# A nanobody against a cyanobacterial DUF4332 protein

The starting design is a nanobody that rests CDR2 and CDR3 against helices and adjoining loops of a DUF4332 domain-containing protein from Cyanophyceae. All structures and binding effects here are computed, not measured.

Target: MKFSTTSQTCSSLNFPIDQLPALSTEDCQKLKDHAITNTCTLLQKAGRNKAQKEELAIALGVRFQLLTKWIAFADLARIPAVGCQHCGVIVHSGIVSVEQLAQTPLDKLHKQIMRLQVQNFNRADLCPDIGEMSIWIKQAQQLMTKKIRAVI

Starting design: QVKLEESGGGSVQAGGSLRLSCAASGHTYSSYSMGWFRQVPGKEREGVARIYPKYNFTWYADSVRDRFTISQDNAKNTVYLQMNSLKLEDTAIYYCTLRPSSAYSSSYSNYVWGQGTQVTVSS

Predicted complex (target, then binder):
């Protein structure tokens, strides 16, 4: 494994960018062309505020709404039990960040995901059980309380 | 082929205890859960308890919290359900289940089910 002398260290789970759900080949290449090859780098380049995300969307040549969806996937994927496998269903249920998930009651999350039942028929996404959703919430809360650097 | 061998059911007086066992074989899943559902004839199945070894996490239904304990012995590939302070309403068929977390080809509930074990609580 080789690193540059100034490479960033990501303390959160980090996935190759092509593992994000529903990322077209063209969009994946746009990310890679801008040195965004993993989820940690996407979160770092997205920055702290809307203006920074708007600048990134312009640089990538993608719609702002689409970029914010990818950022939400990457953020939720930091949760160990979520990863790239479950970030899609969580975002599609209307939850777009680790912070939001940490504040979501289990029964509300369960209902929101169950409403996607028709949309989840014949999808590649797993159909998670209530115990898995409980793990997601608890791990999201752990990320928020530990103030892990990559959480920023 | 995943196989679940169940044991430990039977009859007990209210306030008593039983321990269910379930041995899993024939899987190599990196992420999975094991646990029990129960069913009273004529009613829908309900989840009782589950263990998630990868995350060192256990889940319990509210109706059994603080009375039932789920545990695992990885050396034996066996999951146990210790049922204490049993009540009449705990009478049911208890089914050991295993669910792999990475079941993409089965995007719906993918529980592997045991044969079921009768638990009967009498006054």
């Amino acid at each position: 494994m080789k690193f540059s002398t100034t490479s960033q260290t990501c303390s959160s789970l980090n996935f190759p960018i092509d593992q994000l759900p529903a990322l077209s080949t063209e969009d994946c290449q746009k990310l890679k062309d801008h040195a965004i090859t993993n989820t940690c780098t996407l979160l770092q380049k997205a920055g702290r505020n809307k203006a920074q995300k708007e600048e990134l969307a312009i640089a990538l040549g993608v719609r702002f709404q689409l970029l914010t969806k990818w950022i939400a996937f990457a953020d939720l994927a930091r949760i160990p039990a979520v990863g790239c496998q479950h970030c899609g269903v969580i975002v599609h249920s209307g939850i777009v960040s680790v912070e939001q998930l940490a504040q979501t009651p289990l029964d509300k999350l369960h209902k929101q995901i169950m409403r996607l039942q028709v949309q989840n028929f014949n999808r590649a996404d797993l159909c998670p059980d209530i115990g898995e959703m409980s793990i997601w919430i608890k791990q999201a809360q752990q990320l928020m309380t530990k103030k892990i650097r990559a959480v920023i | 082929q995943v196989k679940l061998e169940e044991s430990g059911g039977g009859s007990v007086q209210a306030g008593g205890s039983l321990r269910l066992s379930c041995a899993a074989s024939g899987h190599t899943y990196s992420s999975y859960s094991m646990g029990w559902f129960r069913q009273v004839p004529g009613k829908e199945r309900e989840g009782v308890a589950r263990i998630y070894p990868k995350y060192n996490f256990t889940w319990y239904a509210d109706s059994v919290r603080d009375r039932f304990t789920i545990s695992q012995d990885n050396a034996k590939n066996t999951v146990y359900l210790q049922m204490n302070s049993l009540k009449l309403e705990d009478t049911a068929i208890y089914y050991c289940t295993l669910r792999p977390s990475s079941a993409y080809s089965s995007s719906y509930s993918n529980y592997v089910w045991g044969q079921g074990t009768q638990v009967t609580v009498s006054s």

Numbering is sequential along each chain, not by an antibody scheme. In CDR2, Y52, Y55, F57 and W59 cover the target helix from I130 to K138. Binder Y52 and Y111 hydrogen-bond to target D129, binder R99 pairs with target E132, and binder Y104 leans on target Q85. Each mutant is made from the working design, the best so far.

## The CDR2 aromatics and the CDR3 loop

Y55V+W59F shrinks two aromatics: Y55 lies against target A81 and I135, W59 against target I130 and G131. This mutant is predicted to bind less strongly and has no reliable placement. Reduced cover over the helix is a plausible cause, though neither mutation can be singled out.

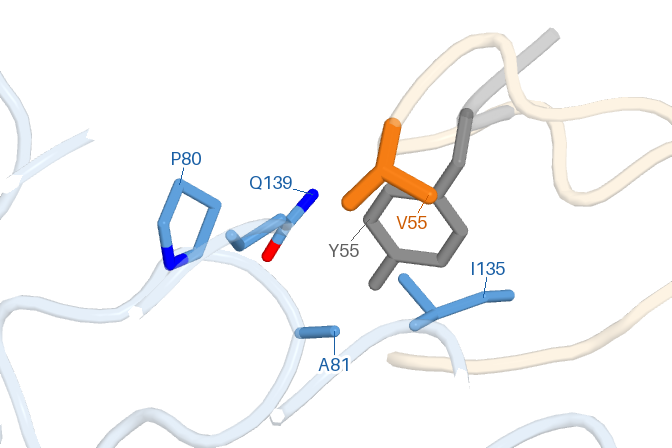
Y55V near target A81 and I135, with the old side chain gray, the new one orange and target residues blue. Each close-up shows one of several predicted models, with close polar atoms joined by dashes; the text counts only contacts that most of the models share.

S109D puts a charge on a CDR3 position with no steady target contact. In the prediction, it hurts binding. The pose becomes uncertain, and the contacts do not explain why.

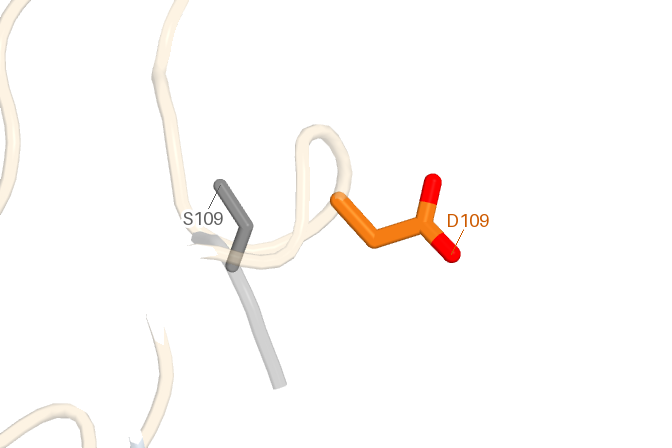
S109D laid onto the earlier pose, with no target residue close enough to draw.

S101I replaces a CDR3 serine that grazes target Q85 and E132. Of the two designs, the mutant is the better predicted binder and becomes the working design. I101 itself only brushes target E132, but the pose shifts: binder Y104 leaves target Q85, and binder Y108 settles against target H86, L126 and P128. The gain probably comes from this reseating.

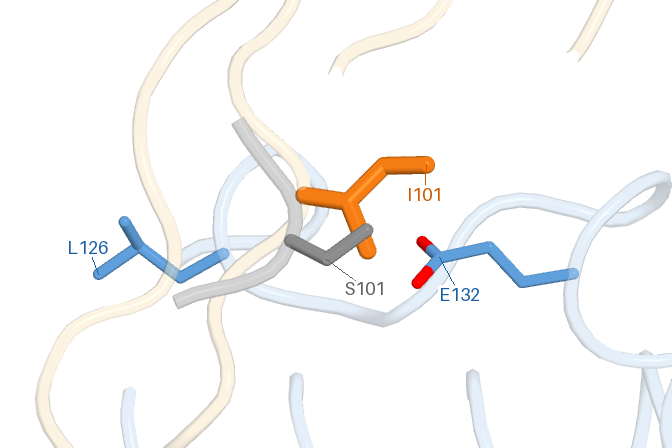
S101I beside target L126 and E132.

## Around target H86 and D129

F57N+Y108H changes the ring lying on target S134, I135 and K138, along with the newly seated tyrosine, which also hydrogen-bonds to target H86. This mutant is expected to bind far less strongly. No dependable pose emerges, perhaps because two packing surfaces become smaller and more polar at once.

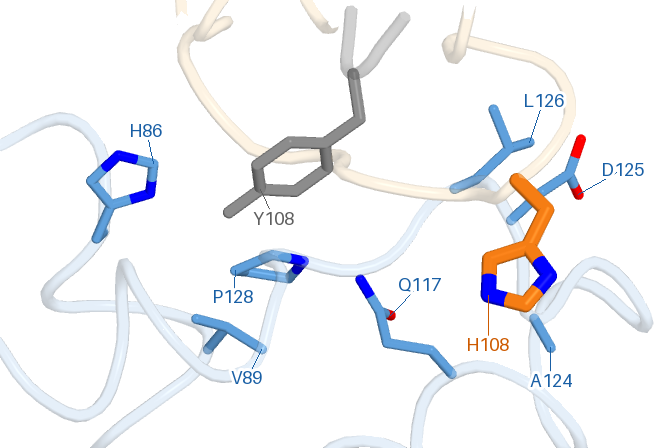
Y108H laid onto the earlier pose, near target H86, L126 and P128.

S109D returns on the I101 background, where the serine still lacks a steady partner. The computed effect is a large loss of binding. The nanobody cannot be placed with confidence, and again no contact accounts for it.

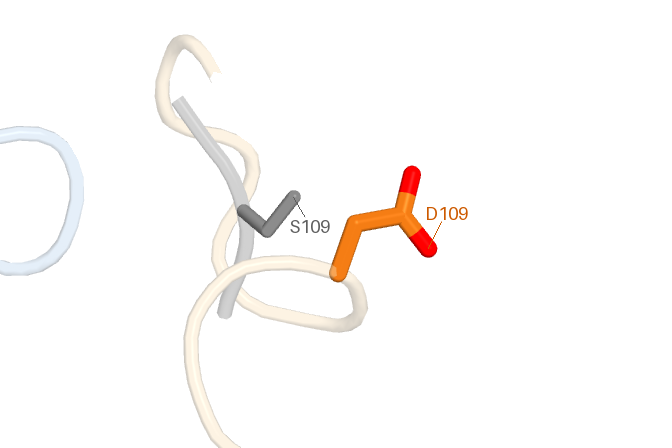
S109D, with no target residue within drawing distance.

Y52P replaces a tyrosine that hydrogen-bonds to target D129 and covers G131, E132 and I135. Between mutant and working design, the prediction strongly favors the working design. The mutant's pose is unresolved. Proline offers neither ring face nor hydroxyl, and may also distort CDR2.

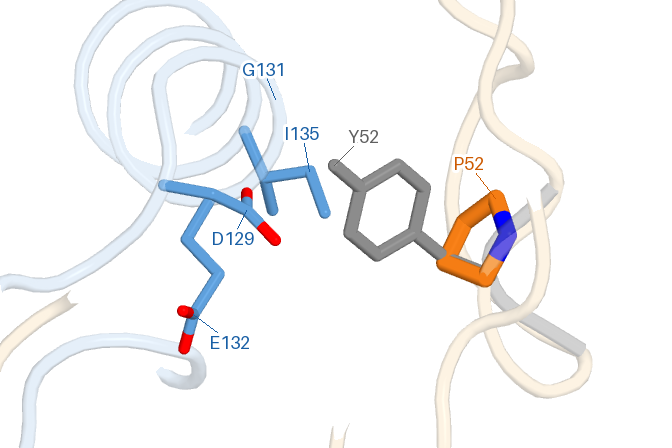
Y52P laid onto the earlier pose, beside target D129, G131, E132 and I135.

Y111I alters a CDR3 tyrosine that now only skims target D129. The mutant is predicted to bind far less strongly, with no convincing placement. So light a contact hardly explains this; the ring may help hold CDR3 in shape.

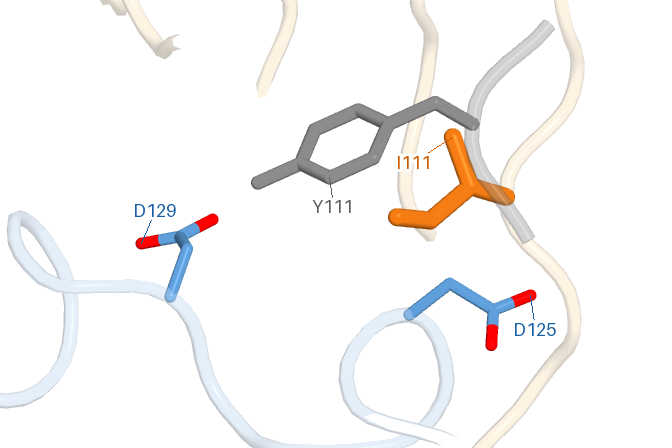
Y111I near target D125 and D129.

S33T+Y108F adds a methyl to a CDR1 serine at the edge of target D129 and removes the hydroxyl from the tyrosine bonded to target H86. As modelled, the pair hurts binding badly and leaves the pose in doubt. The missing hydrogen bond or crowding near target D129 could be responsible.

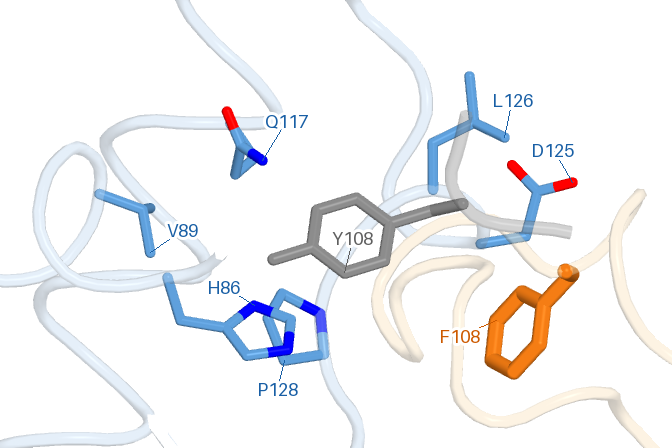
Y108F laid onto the earlier pose, near target H86, L126 and P128.

Y52N+A103L shortens the tyrosine spanning target D129, G131, E132 and I135, and enlarges an alanine just reaching target Q85. Of the two designs, the working design is by far the better predicted binder. The mutant has no trustworthy pose. Losing the ring would fit with Y52P, but the leucine may contribute.

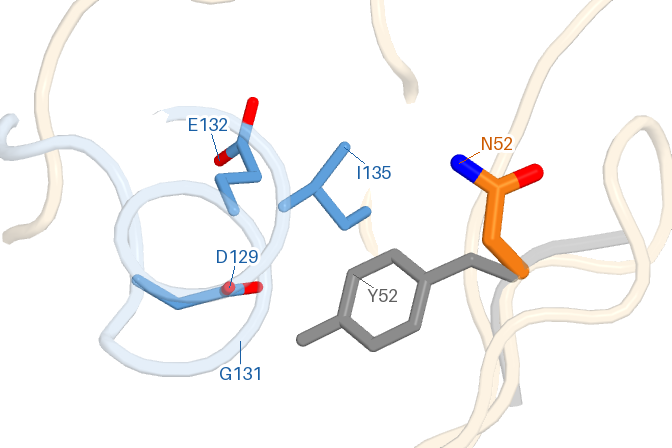
Y52N laid onto the earlier pose, beside target D129, G131, E132 and I135.

Y108L changes only the tyrosine seated on target H86, L126 and P128. This mutant is expected to bind much less strongly, and its placement is uncertain. Hydrophobic bulk apparently cannot stand in for a flat ring with a polar tip.

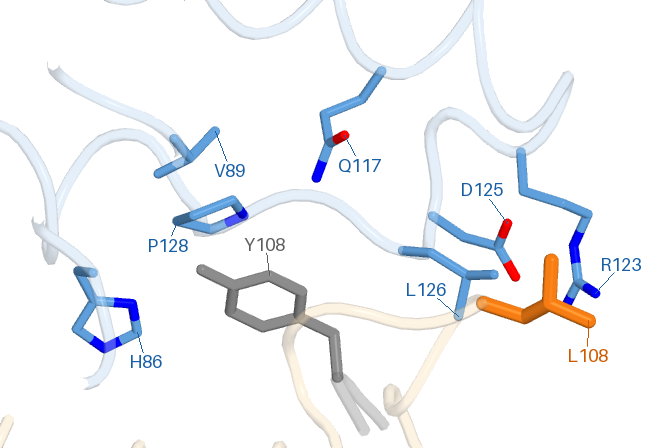
Y108L laid onto the earlier pose, near target H86, L126 and P128.

Y108V puts a smaller, β-branched side chain at the same site. In the calculation it hurts binding, though less severely than leucine. Again there is no reliable pose. Both lack the ring and hydroxyl, and the contacts cannot say why valine costs less.

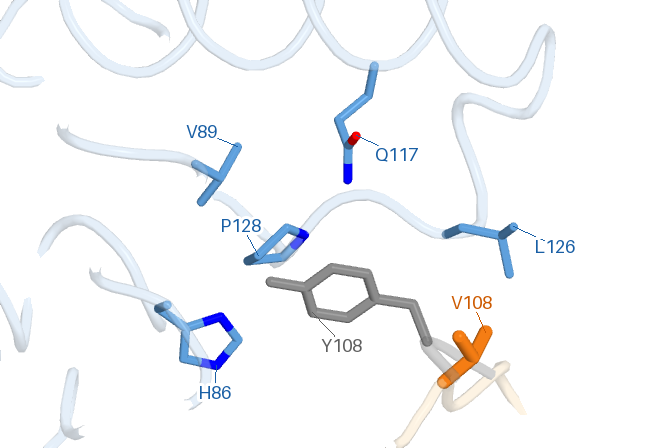
Y108V near target H86, V89, L126 and P128.

## The acidic stretch from target D125 to E132

R99K changes an arginine that, in the shifted pose, hydrogen-bonds to the backbone of target D125 and C127. Against the working design, the mutant is the better predicted binder, so K99 is carried forward with I101. The lysine forms a salt bridge with target E132, suggesting that its compact charged tip suits this acidic surface in the new pose.

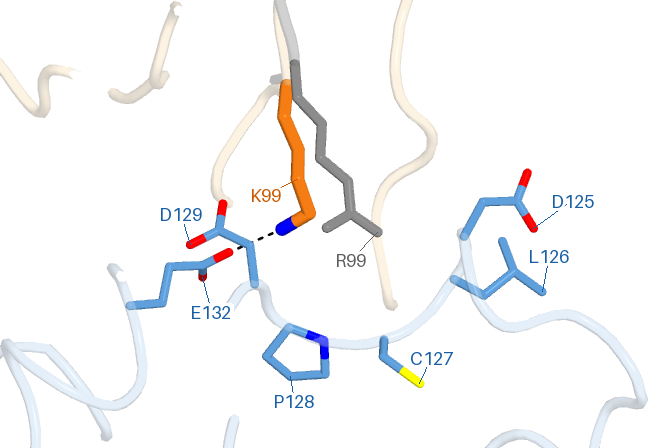
R99K among target D125, C127, D129 and E132.

I101K+S102T changes the isoleucine now resting on target E132 and a serine with a backbone hydrogen bond to target Q85. The mutant is predicted to bind less strongly. Neither new residue holds a steady contact. Binder Y32 and Y111 gain hydrogen bonds to target E132 and D129, respectively, but binder Y52 loosens on target D129 and G131, and binder A103 loses its backbone bond to target Q85. Those losses seem to outweigh the gains.

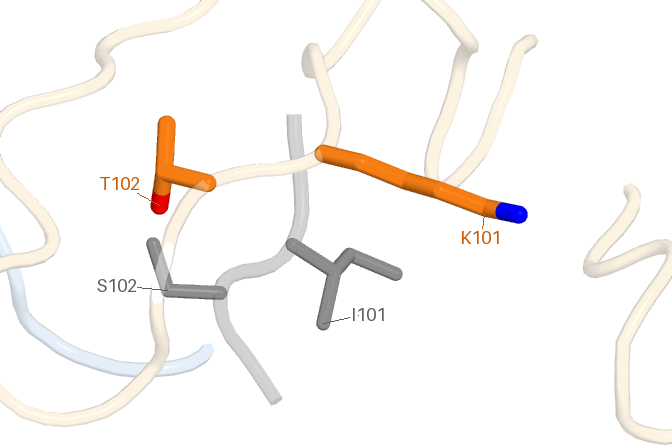
I101K+S102T, with the old binder laid onto the new pose and no target residue close enough to draw.

S109D is now made with K99 present, the serine lightly touching target D125 and L126. The computed effect is weaker binding. The aspartate only grazes target D125. Repulsion from this acidic stretch could underlie the losses on all three backgrounds, although the earlier ones show no steady contact to support that.

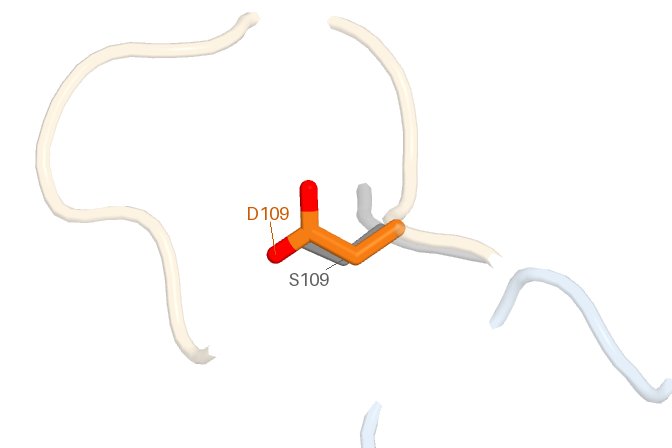
S109D on the K99 background, with no target residue near enough to show.

R50A truncates a CDR2 arginine that forms a salt bridge with target D129. Of the pair, the working design is predicted to bind far better. The mutant cannot be placed reliably, which suggests that this charge pair anchors the interface.

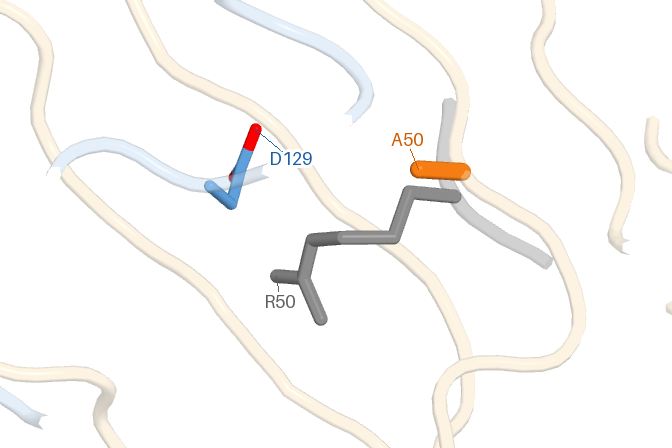
R50A beside target D129.

## The edge at target Q85

S105Q+N110M lengthens two CDR3 residues with glancing contacts, S105 to target C84 and Q85, and N110 to target R123, D125 and L126. The mutant is expected to bind about as strongly and is not kept. Q105 lies against target Q85, while M110 remains peripheral. Binder Y111 gains a hydrogen bond to target D129 as binder A103 loses one to target Q85, so the changes may cancel.

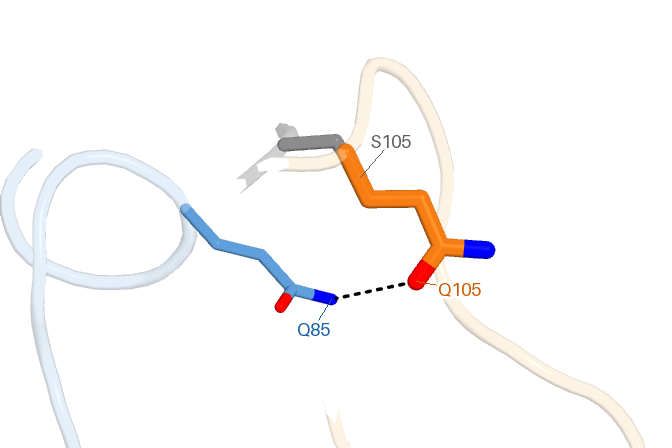
S105Q beside target Q85.

Y104F+S105G removes the hydroxyl from a tyrosine now against target F15, and the side chain from the serine skimming target C84 and Q85. In the prediction this helps binding, and both mutations are kept. F104 nestles against target Q19, C84 and Q85. Binder S106 gains a backbone hydrogen bond to target Q85, while binder S102 trades its own for packing. Glycine may let the loop turn to seat the less polar ring, but neither mutation is tested alone.

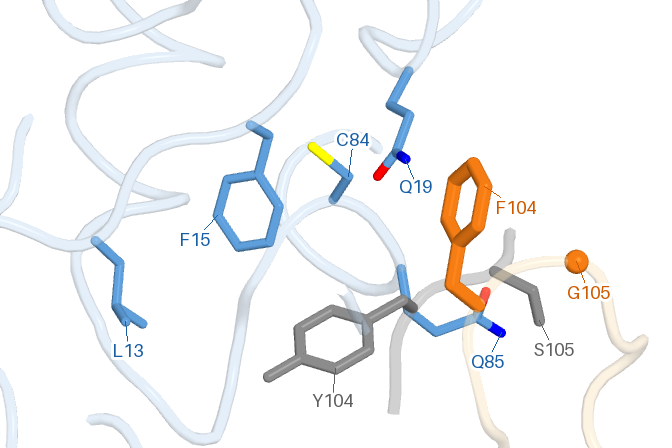
Y104F+S105G among target F15, Q19, C84 and Q85.

## The interface as a whole

The best design overall carries R99K+S101I+Y104F+S105G. It is predicted to bind far better than the start, with moderate confidence in the modelled interface.

Final design: QVKLEESGGGSVQAGGSLRLSCAASGHTYSSYSMGWFRQVPGKEREGVARIYPKYNFTWYADSVRDRFTISQDNAKNTVYLQMNSLKLEDTAIYYCTLKPISAFGSSYSNYVWGQGTQVTVSS

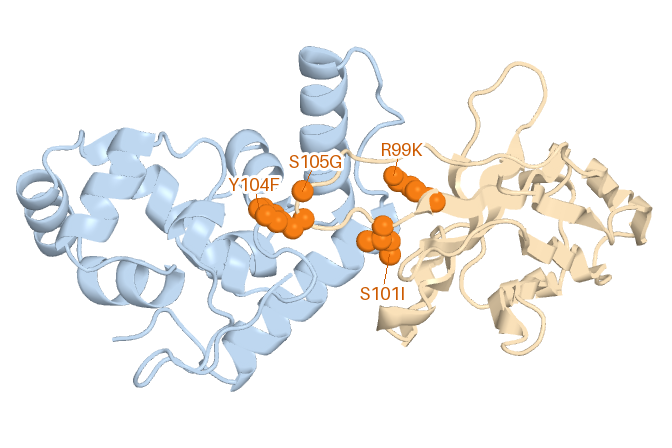
The final complex, with the target pale blue, the binder pale orange and side chains that differ from the start as orange spheres.

The predictions favor an aromatic CDR2 face, Y52, Y55, F57 and W59, over the target helix from I130 to K138. Beside target D129 they favor well-placed positive charge: binder R50 for the salt bridge, and lysine at 99, which in the final model lies against target D129 and bonds to the C127 backbone instead of pairing with E132.

In CDR3 they favor isoleucine at 101 against target E132, tyrosine at 108 on target H86, L126 and P128, and the F104 and G105 pair by target Q85. They argue against shrinking the CDR2 aromatics, removing binder R50, making binder Y108 or Y111 aliphatic, or putting aspartate at 109. Nor is extra positive charge automatically welcome on this acidic surface: lysine at 101, tried with threonine at 102, finds no partner.